# Tuning a minibinder against a Burkholderia DUF5666 protein

A lysine sits in a loop at the edge of this site, where a binder's helices can rest against its long, charged side chain. It belongs to the target, a DUF5666 domain-containing protein from Burkholderia. Every structure and binding effect described here came from computation, and none was measured.

Target sequence: MSAAHADTAIKDGYSTDAEVVEISQTGVTLNQVPLMRIVLRVDDRGGQREVTIRQYVDLGNMPRAGERVRVVVDKSDPKRVTYMGLAPRKP

Starting binder, 87 residues: SNVVRLPNGSTVLLDIEKFKRRAREIIREQLRRGKISRRTARMLLSMVDKVKSVKDISRILRKLKRKGKYEAAALIYSALQEVLASQ

In the starting model, the binder's first strand paired with the backbone of target Thr29 and Asn31. Its fourth helix lay across target Ala9, Val72, Met84 and Tyr56, while its first helix met that lysine, Lys11. Each trial made one or more swaps in the baseline, meaning the best design so far.

## Trial 1: K65H

Binder Lys65, in the third helix, rested against target Met84. With histidine there, the design was predicted to bind worse. No reliable pose emerged, but a short, rigid ring may be a poor substitute for lysine's flexible carbon chain beside a methionine.

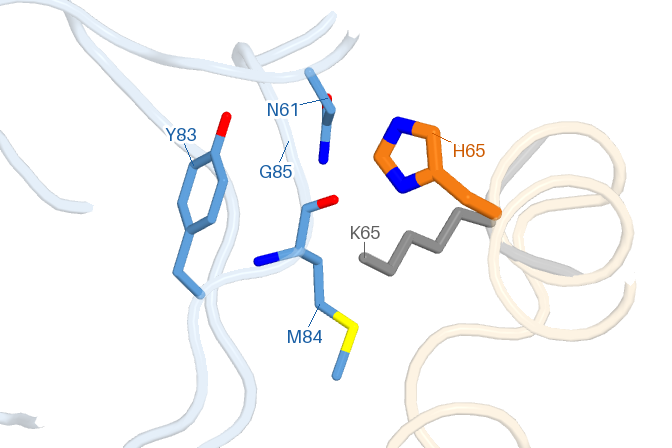
K65H overlaid on the baseline pose near target Asn61, Tyr83 and Met84, with the old side chain gray, the new one orange and target residues blue. The close-ups each come from a single predicted structure, whose polar contacts are dashed; the description keeps to bonds found in a majority of the models.

## Trial 2: T11V, S78L, Q81K

Binder Thr11, on the second strand, had no lasting target contact. In the fourth helix, Ser78 sat against target Ala9 and Gln81 grazed target Asp7 and Arg54. The trio was predicted to bind worse, and its placement was uncertain. Leucine may have crowded Ala9, though the swaps cannot be judged separately.

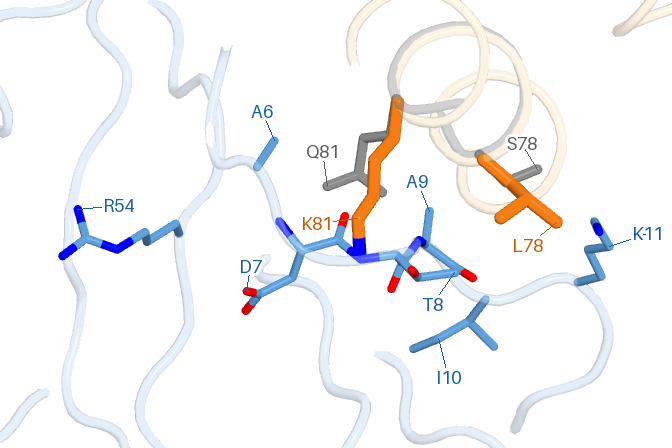
S78L and Q81K overlaid on the baseline pose, near target Asp7, Ala9 and Arg54.

## Trial 3: A74M

Binder Ala74, in the fourth helix, pressed against target Val72. Predicted binding was worse with methionine, and the model found no convincing arrangement. An alanine that already reaches the target probably leaves little room for a longer side chain, even a hydrophobic one.

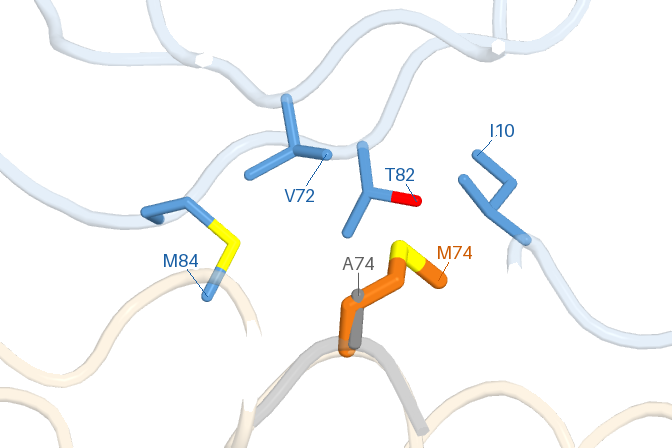
A74M with target Ile10, Val72, Thr82 and Met84.

## Trial 4: S58K, Y77F, Q81F

Binder Ser58, in the third helix, brushed target Val33 and Asp58, as Gln81 did target Asp7 and Arg54. Binder Tyr77 lay against target Gln55 and Thr82 and hydrogen-bonded to the backbone of target Tyr56.

This variant was predicted to bind worse and had no dependable pose. Phenylalanine lacks the hydroxyl that lets tyrosine make a side-chain hydrogen bond, a plausible cost, but either other swap could have contributed.

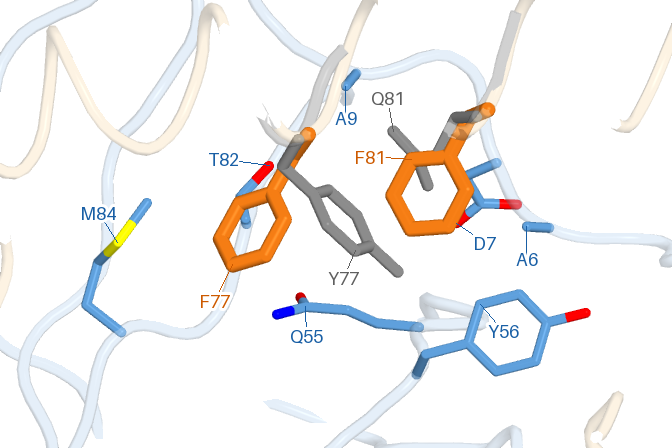
Y77F and Q81F overlaid on the baseline pose, near target Asp7, Gln55, Tyr56 and Thr82.

## Trial 5: N2I, L6F, A74E

Near the binder's N-terminus, Asn2 skimmed target Leu30 and Leu6 leaned on target Val28. Binder Ala74 faced target Val72. The prediction was for worse binding, with the docking left unresolved. Glutamate would bring bulk and charge to a close hydrophobic contact, although its effect was not isolated.

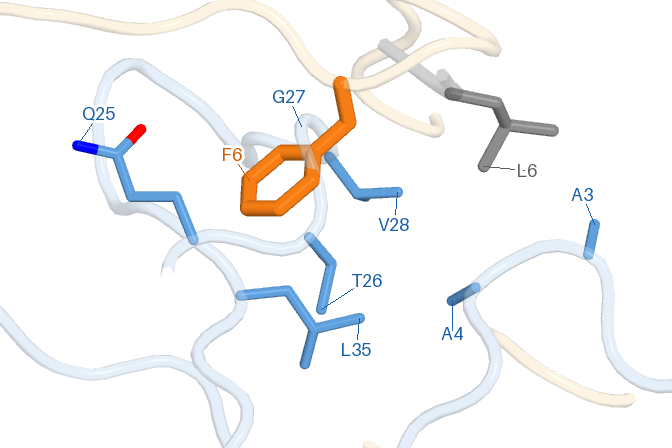
L6F overlaid on the baseline pose, near target Thr26, Gly27 and Val28.

## Trial 6: R5K, K65R, Y70E

Binder Arg5 made a backbone hydrogen bond with target Thr29, and Lys65 touched target Met84. Binder Tyr70, in the fourth helix, spread across target Ser15, Arg70 and Met84.

Together the swaps were predicted to bind worse, and no trustworthy complex resulted. Glutamate might in principle pair with the target's arginine, but it gives up a broad aromatic surface. That loss is my main suspect among the three changes.

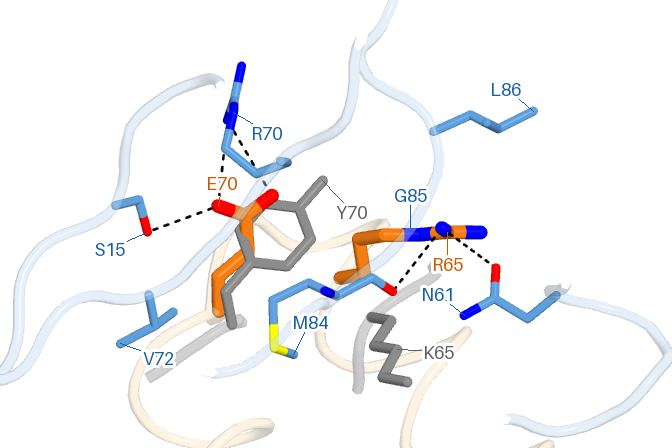
Y70E and K65R with target Ser15, Asn61, Arg70 and Met84.

## Trial 7: R5W, I26Y, Q81F

Binder Arg5 paired with target Thr29, Ile26 in the first helix lay against target Lys11, and Gln81 lightly touched target Asp7 and Arg54. Making all three aromatic gave a design predicted to bind worse. Its pose was too uncertain to show whether any of the larger side chains got in the way.

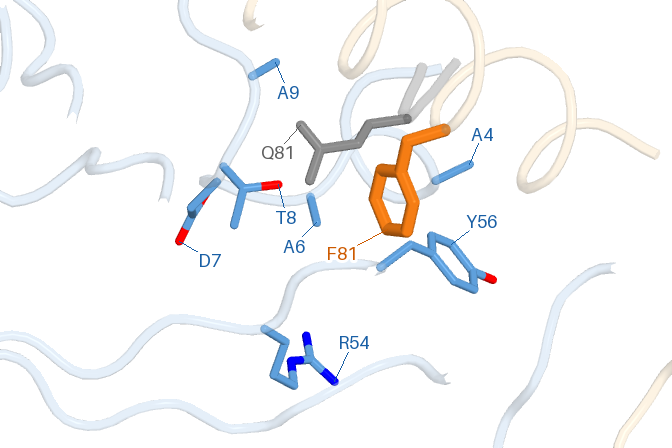
Q81F with target Asp7, Ala9, Arg54 and Tyr56.

## Trial 8: A74K

Lysine replaced binder Ala74, the contact with target Val72. This design was predicted to bind worse, again without a clear pose. Hydrophobic, acidic and basic replacements had now all appeared in losing variants, two of them as lone swaps, so size looks like the common problem.

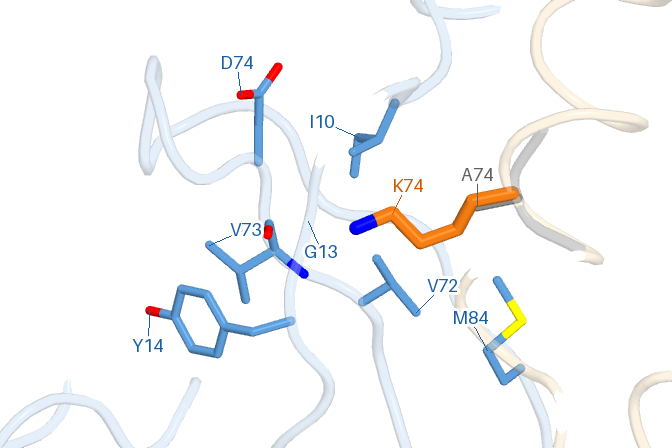
A74K overlaid on the baseline pose, near target Ile10, Tyr14, Val72 and Met84.

## Trial 9: E82L

Binder Glu82, in the fourth helix, made only glancing contact with target Lys11. With leucine, the design was predicted to bind far better, and it became the baseline.

Leu82 settled against target Thr8, and binder Tyr77 added packing against target Tyr56. Binder Arg22 also no longer sat close to the like charge of target Lys11. The likely lesson is that this stretch of the target, rich in alanine and threonine, suits a nonpolar partner more than an acid that hardly reaches the lysine.

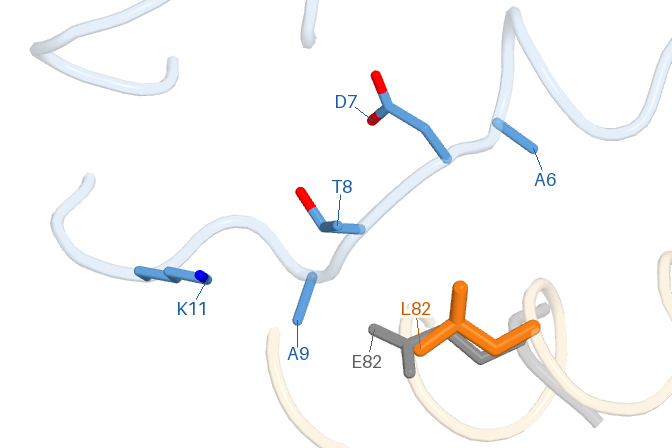
E82L with target Ala6, Thr8, Ala9 and Lys11.

## Trial 10: V4I, Y70L, Y77W

Binder Val4 touched target Leu30, and binder Tyr70 covered target Ser15, Arg70 and Met84. Binder Tyr77 nestled among target Gln55, Tyr56 and Thr82, keeping its hydrogen bond to the Tyr56 backbone.

Predicted binding was far worse, and the binder could not be placed reliably. Both tyrosines had been replaced at once, so hydrophobic character alone may not reproduce their shape and polar tips. V4I could also have played a part.

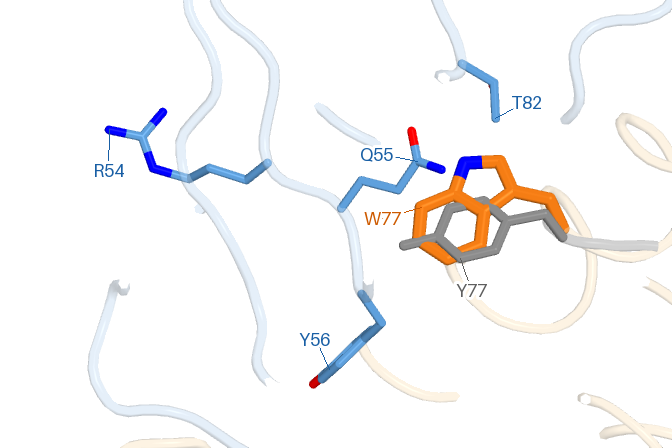
Y77W overlaid on the baseline pose, near target Arg54, Gln55, Tyr56 and Thr82.

## Trial 11: L75M

In this baseline, binder Leu75 in the fourth helix only brushed target Ile10 and Lys11. The methionine version was predicted to bind better and was carried forward. It made the same light contacts, so they do not explain the gain. An unbranched, flexible side chain may simply fit more comfortably beside the loop.

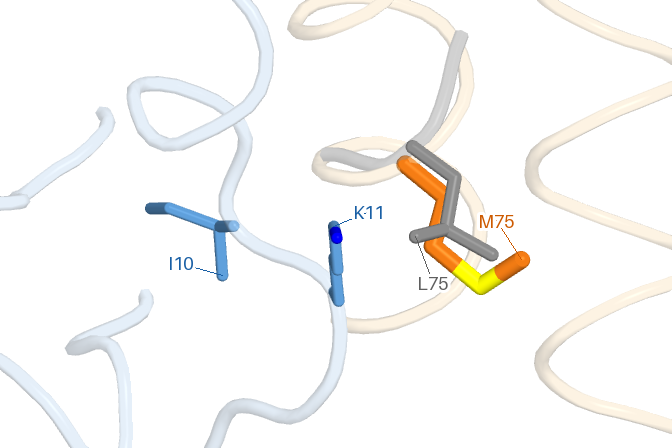
L75M with target Ile10 and Lys11.

## Trial 12: R5A, Y70E, L82E

Binder Arg5 paired with target Thr29, and binder Tyr70 lay on target Ser15, Arg70 and Met84. Binder Leu82 now rested on target Ala6 and Ala9.

The combination was predicted to bind far worse and yielded no credible pose. It undid the helpful swap from trial 9 and removed Tyr70's ring again. Either could have hurt, and a cost from R5A cannot be excluded.

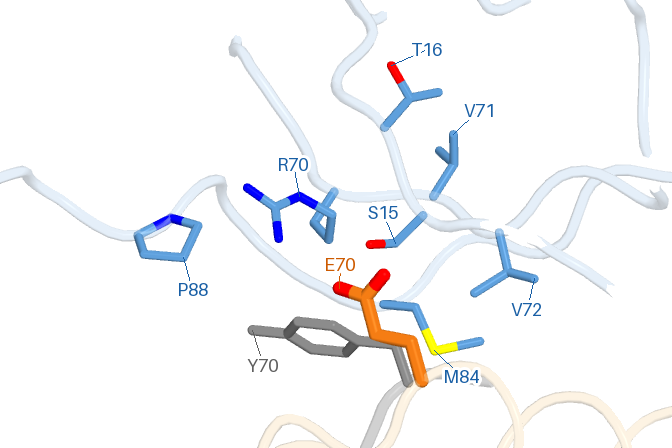
Y70E overlaid on the baseline pose, near target Ser15, Arg70, Val72 and Met84.

## Trial 13: A72E

Binder Ala72 sat in the fourth helix with no persistent target contact. Glutamate there was predicted to bind far worse. It made no lasting contact either, so the interface offers no direct explanation.

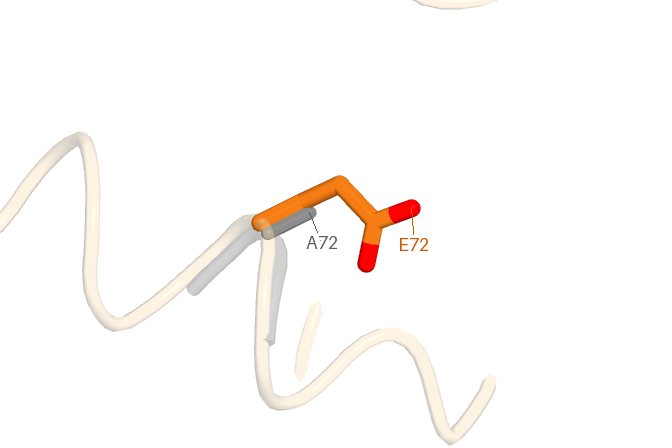
A72E, with no target residue near enough to draw.

## Trial 14: R5K, V12F, A72E

Binder Arg5 held its backbone bond to target Thr29, while neither Val12 on the second strand nor Ala72 stayed in touch with the target. This set was predicted to bind better and became the baseline.

Lys5 kept the backbone bond, and Phe12 and Glu72 had no steady contact with the target. Since A72E alone had lost heavily, its effect apparently depends on the rest of the binder. A change in internal packing is possible, but the contacts do not reveal it, and neither R5K nor V12F can take the credit alone.

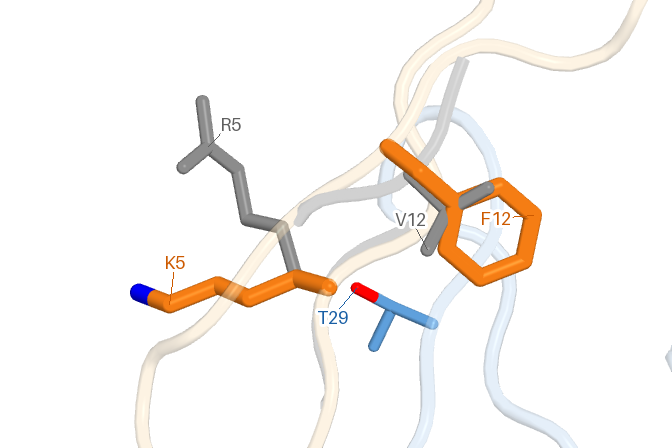
R5K and V12F with target Thr29.

## Trial 15: K5I

Binder Lys5 joined the first strand to target Thr29 through its backbone. With isoleucine, the design was predicted to bind far worse. The hydrogen bond survived, leaving the drop unexplained by contacts. The position may prefer a long, charged side chain, since every new baseline had arginine or lysine there.

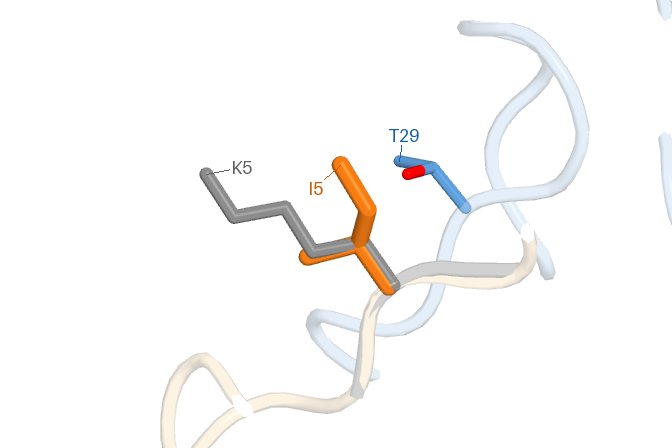
K5I with target Thr29.

## Trial 16: P7A

Binder Pro7, in the loop after the first strand, lay against target Gly27 and Val28. Far worse binding was predicted for alanine.

Ala7 reached only Gly27. Binder Leu6 also lost its contact with target Val28, and the more distant binder Ala73 lost its contact with target Met84. Proline probably supplies both a packing surface and a rigid turn that positions its neighbors.

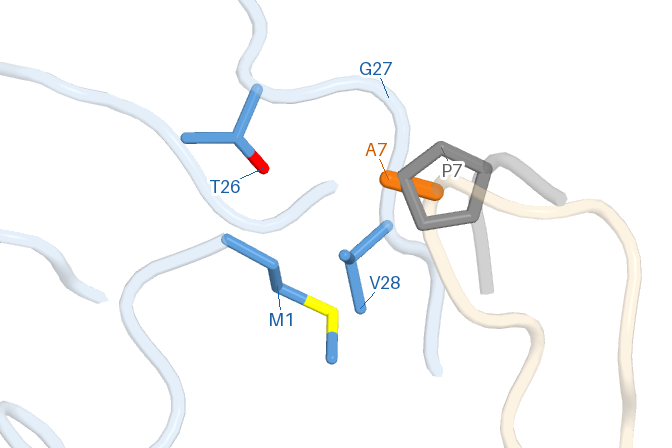
P7A with target Thr26, Gly27 and Val28.

## Trial 17: L84A

Binder Leu84, near the end of the fourth helix, leaned on target Tyr56. Trimmed to alanine, the design was predicted to bind far worse.

Ala84 still touched Tyr56, but the pose shifted. Binder Ile26 lost its packing on target Lys11, Glu71 its hydrogen bond to target Ser15, and Ala73 its contact with target Met84. Leucine's bulk seems to prop the helix in a position that contacts elsewhere depend on.

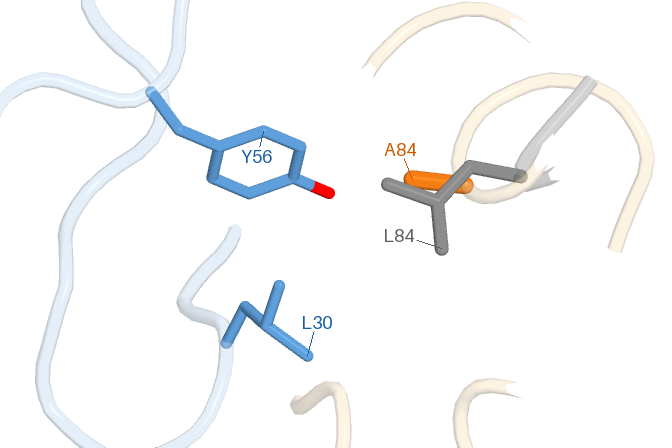
L84A with target Leu30 and Tyr56.

## Trial 18: P7Y

Tyrosine took the place of binder Pro7, which rested on target Gly27 and Val28. The variant was predicted to bind far worse and had no well-defined pose. With both a smaller and a larger residue losing here, proline's shape and backbone constraint probably matter more than bulk.

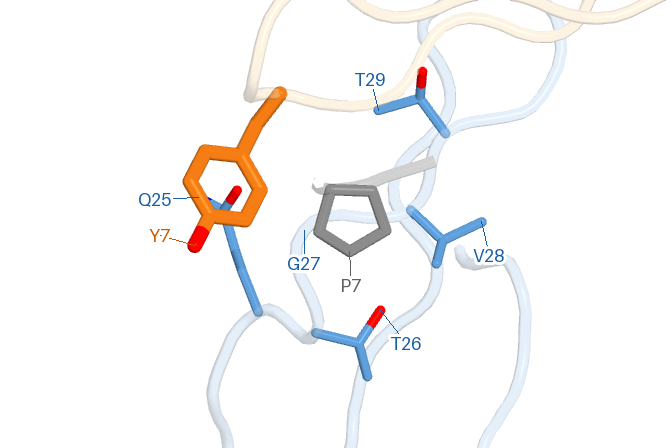
P7Y overlaid on the baseline pose, near target Thr26, Gly27, Val28 and Thr29.

## What this target wants

The best design came from trial 14 and carried R5K, V12F, A72E, L75M and E82L. It was predicted to bind far better than the start, with a confidently modelled interface.

Final sequence: SNVVKLPNGSTFLLDIEKFKRRAREIIREQLRRGKISRRTARMLLSMVDKVKSVKDISRILRKLKRKGKYEEAAMIYSALQLVLASQ

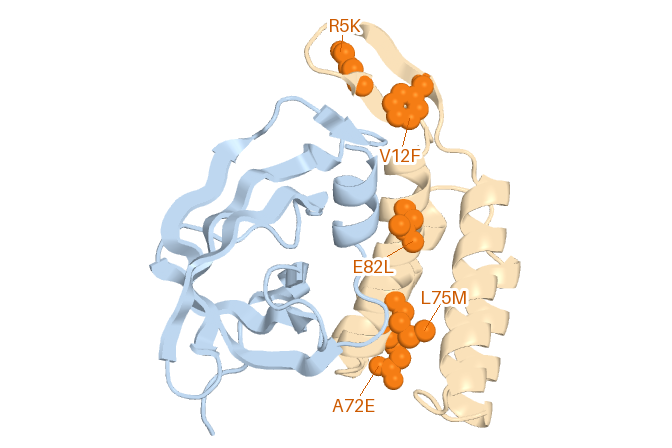
The final complex, with the target pale blue, the binder pale orange and side chains that differ from the start shown as orange spheres.

The predictions favor a binder strand paired with target Thr29 and Asn31, with lysine or arginine at binder position 5 and Pro7 against target Gly27 and Val28.

Along the binder's fourth helix, they favor small Ala74 against target Ile10 and Val72, flexible Met75 by target Lys11, nonpolar Leu82 near target Ala9, and full-sized Leu84 on target Tyr56. Binder Lys65 and Tyr70 covered target Met84, and Tyr77 hydrogen-bonded to the target's Tyr56 backbone. Both tyrosines look worth keeping, though neither was swapped alone. The final model also kept binder Lys35's salt bridge to target Asp12 and Glu71's hydrogen bonding to target Ser15, which no swap tested directly.

On the binder, the predictions argue against bulk at 74, an acid at 82, histidine at 65, isoleucine at 5, trimming Leu84 and replacing Pro7. They support Glu72 only in the company of Lys5 and Phe12, so even positions away from the target need to be judged in context.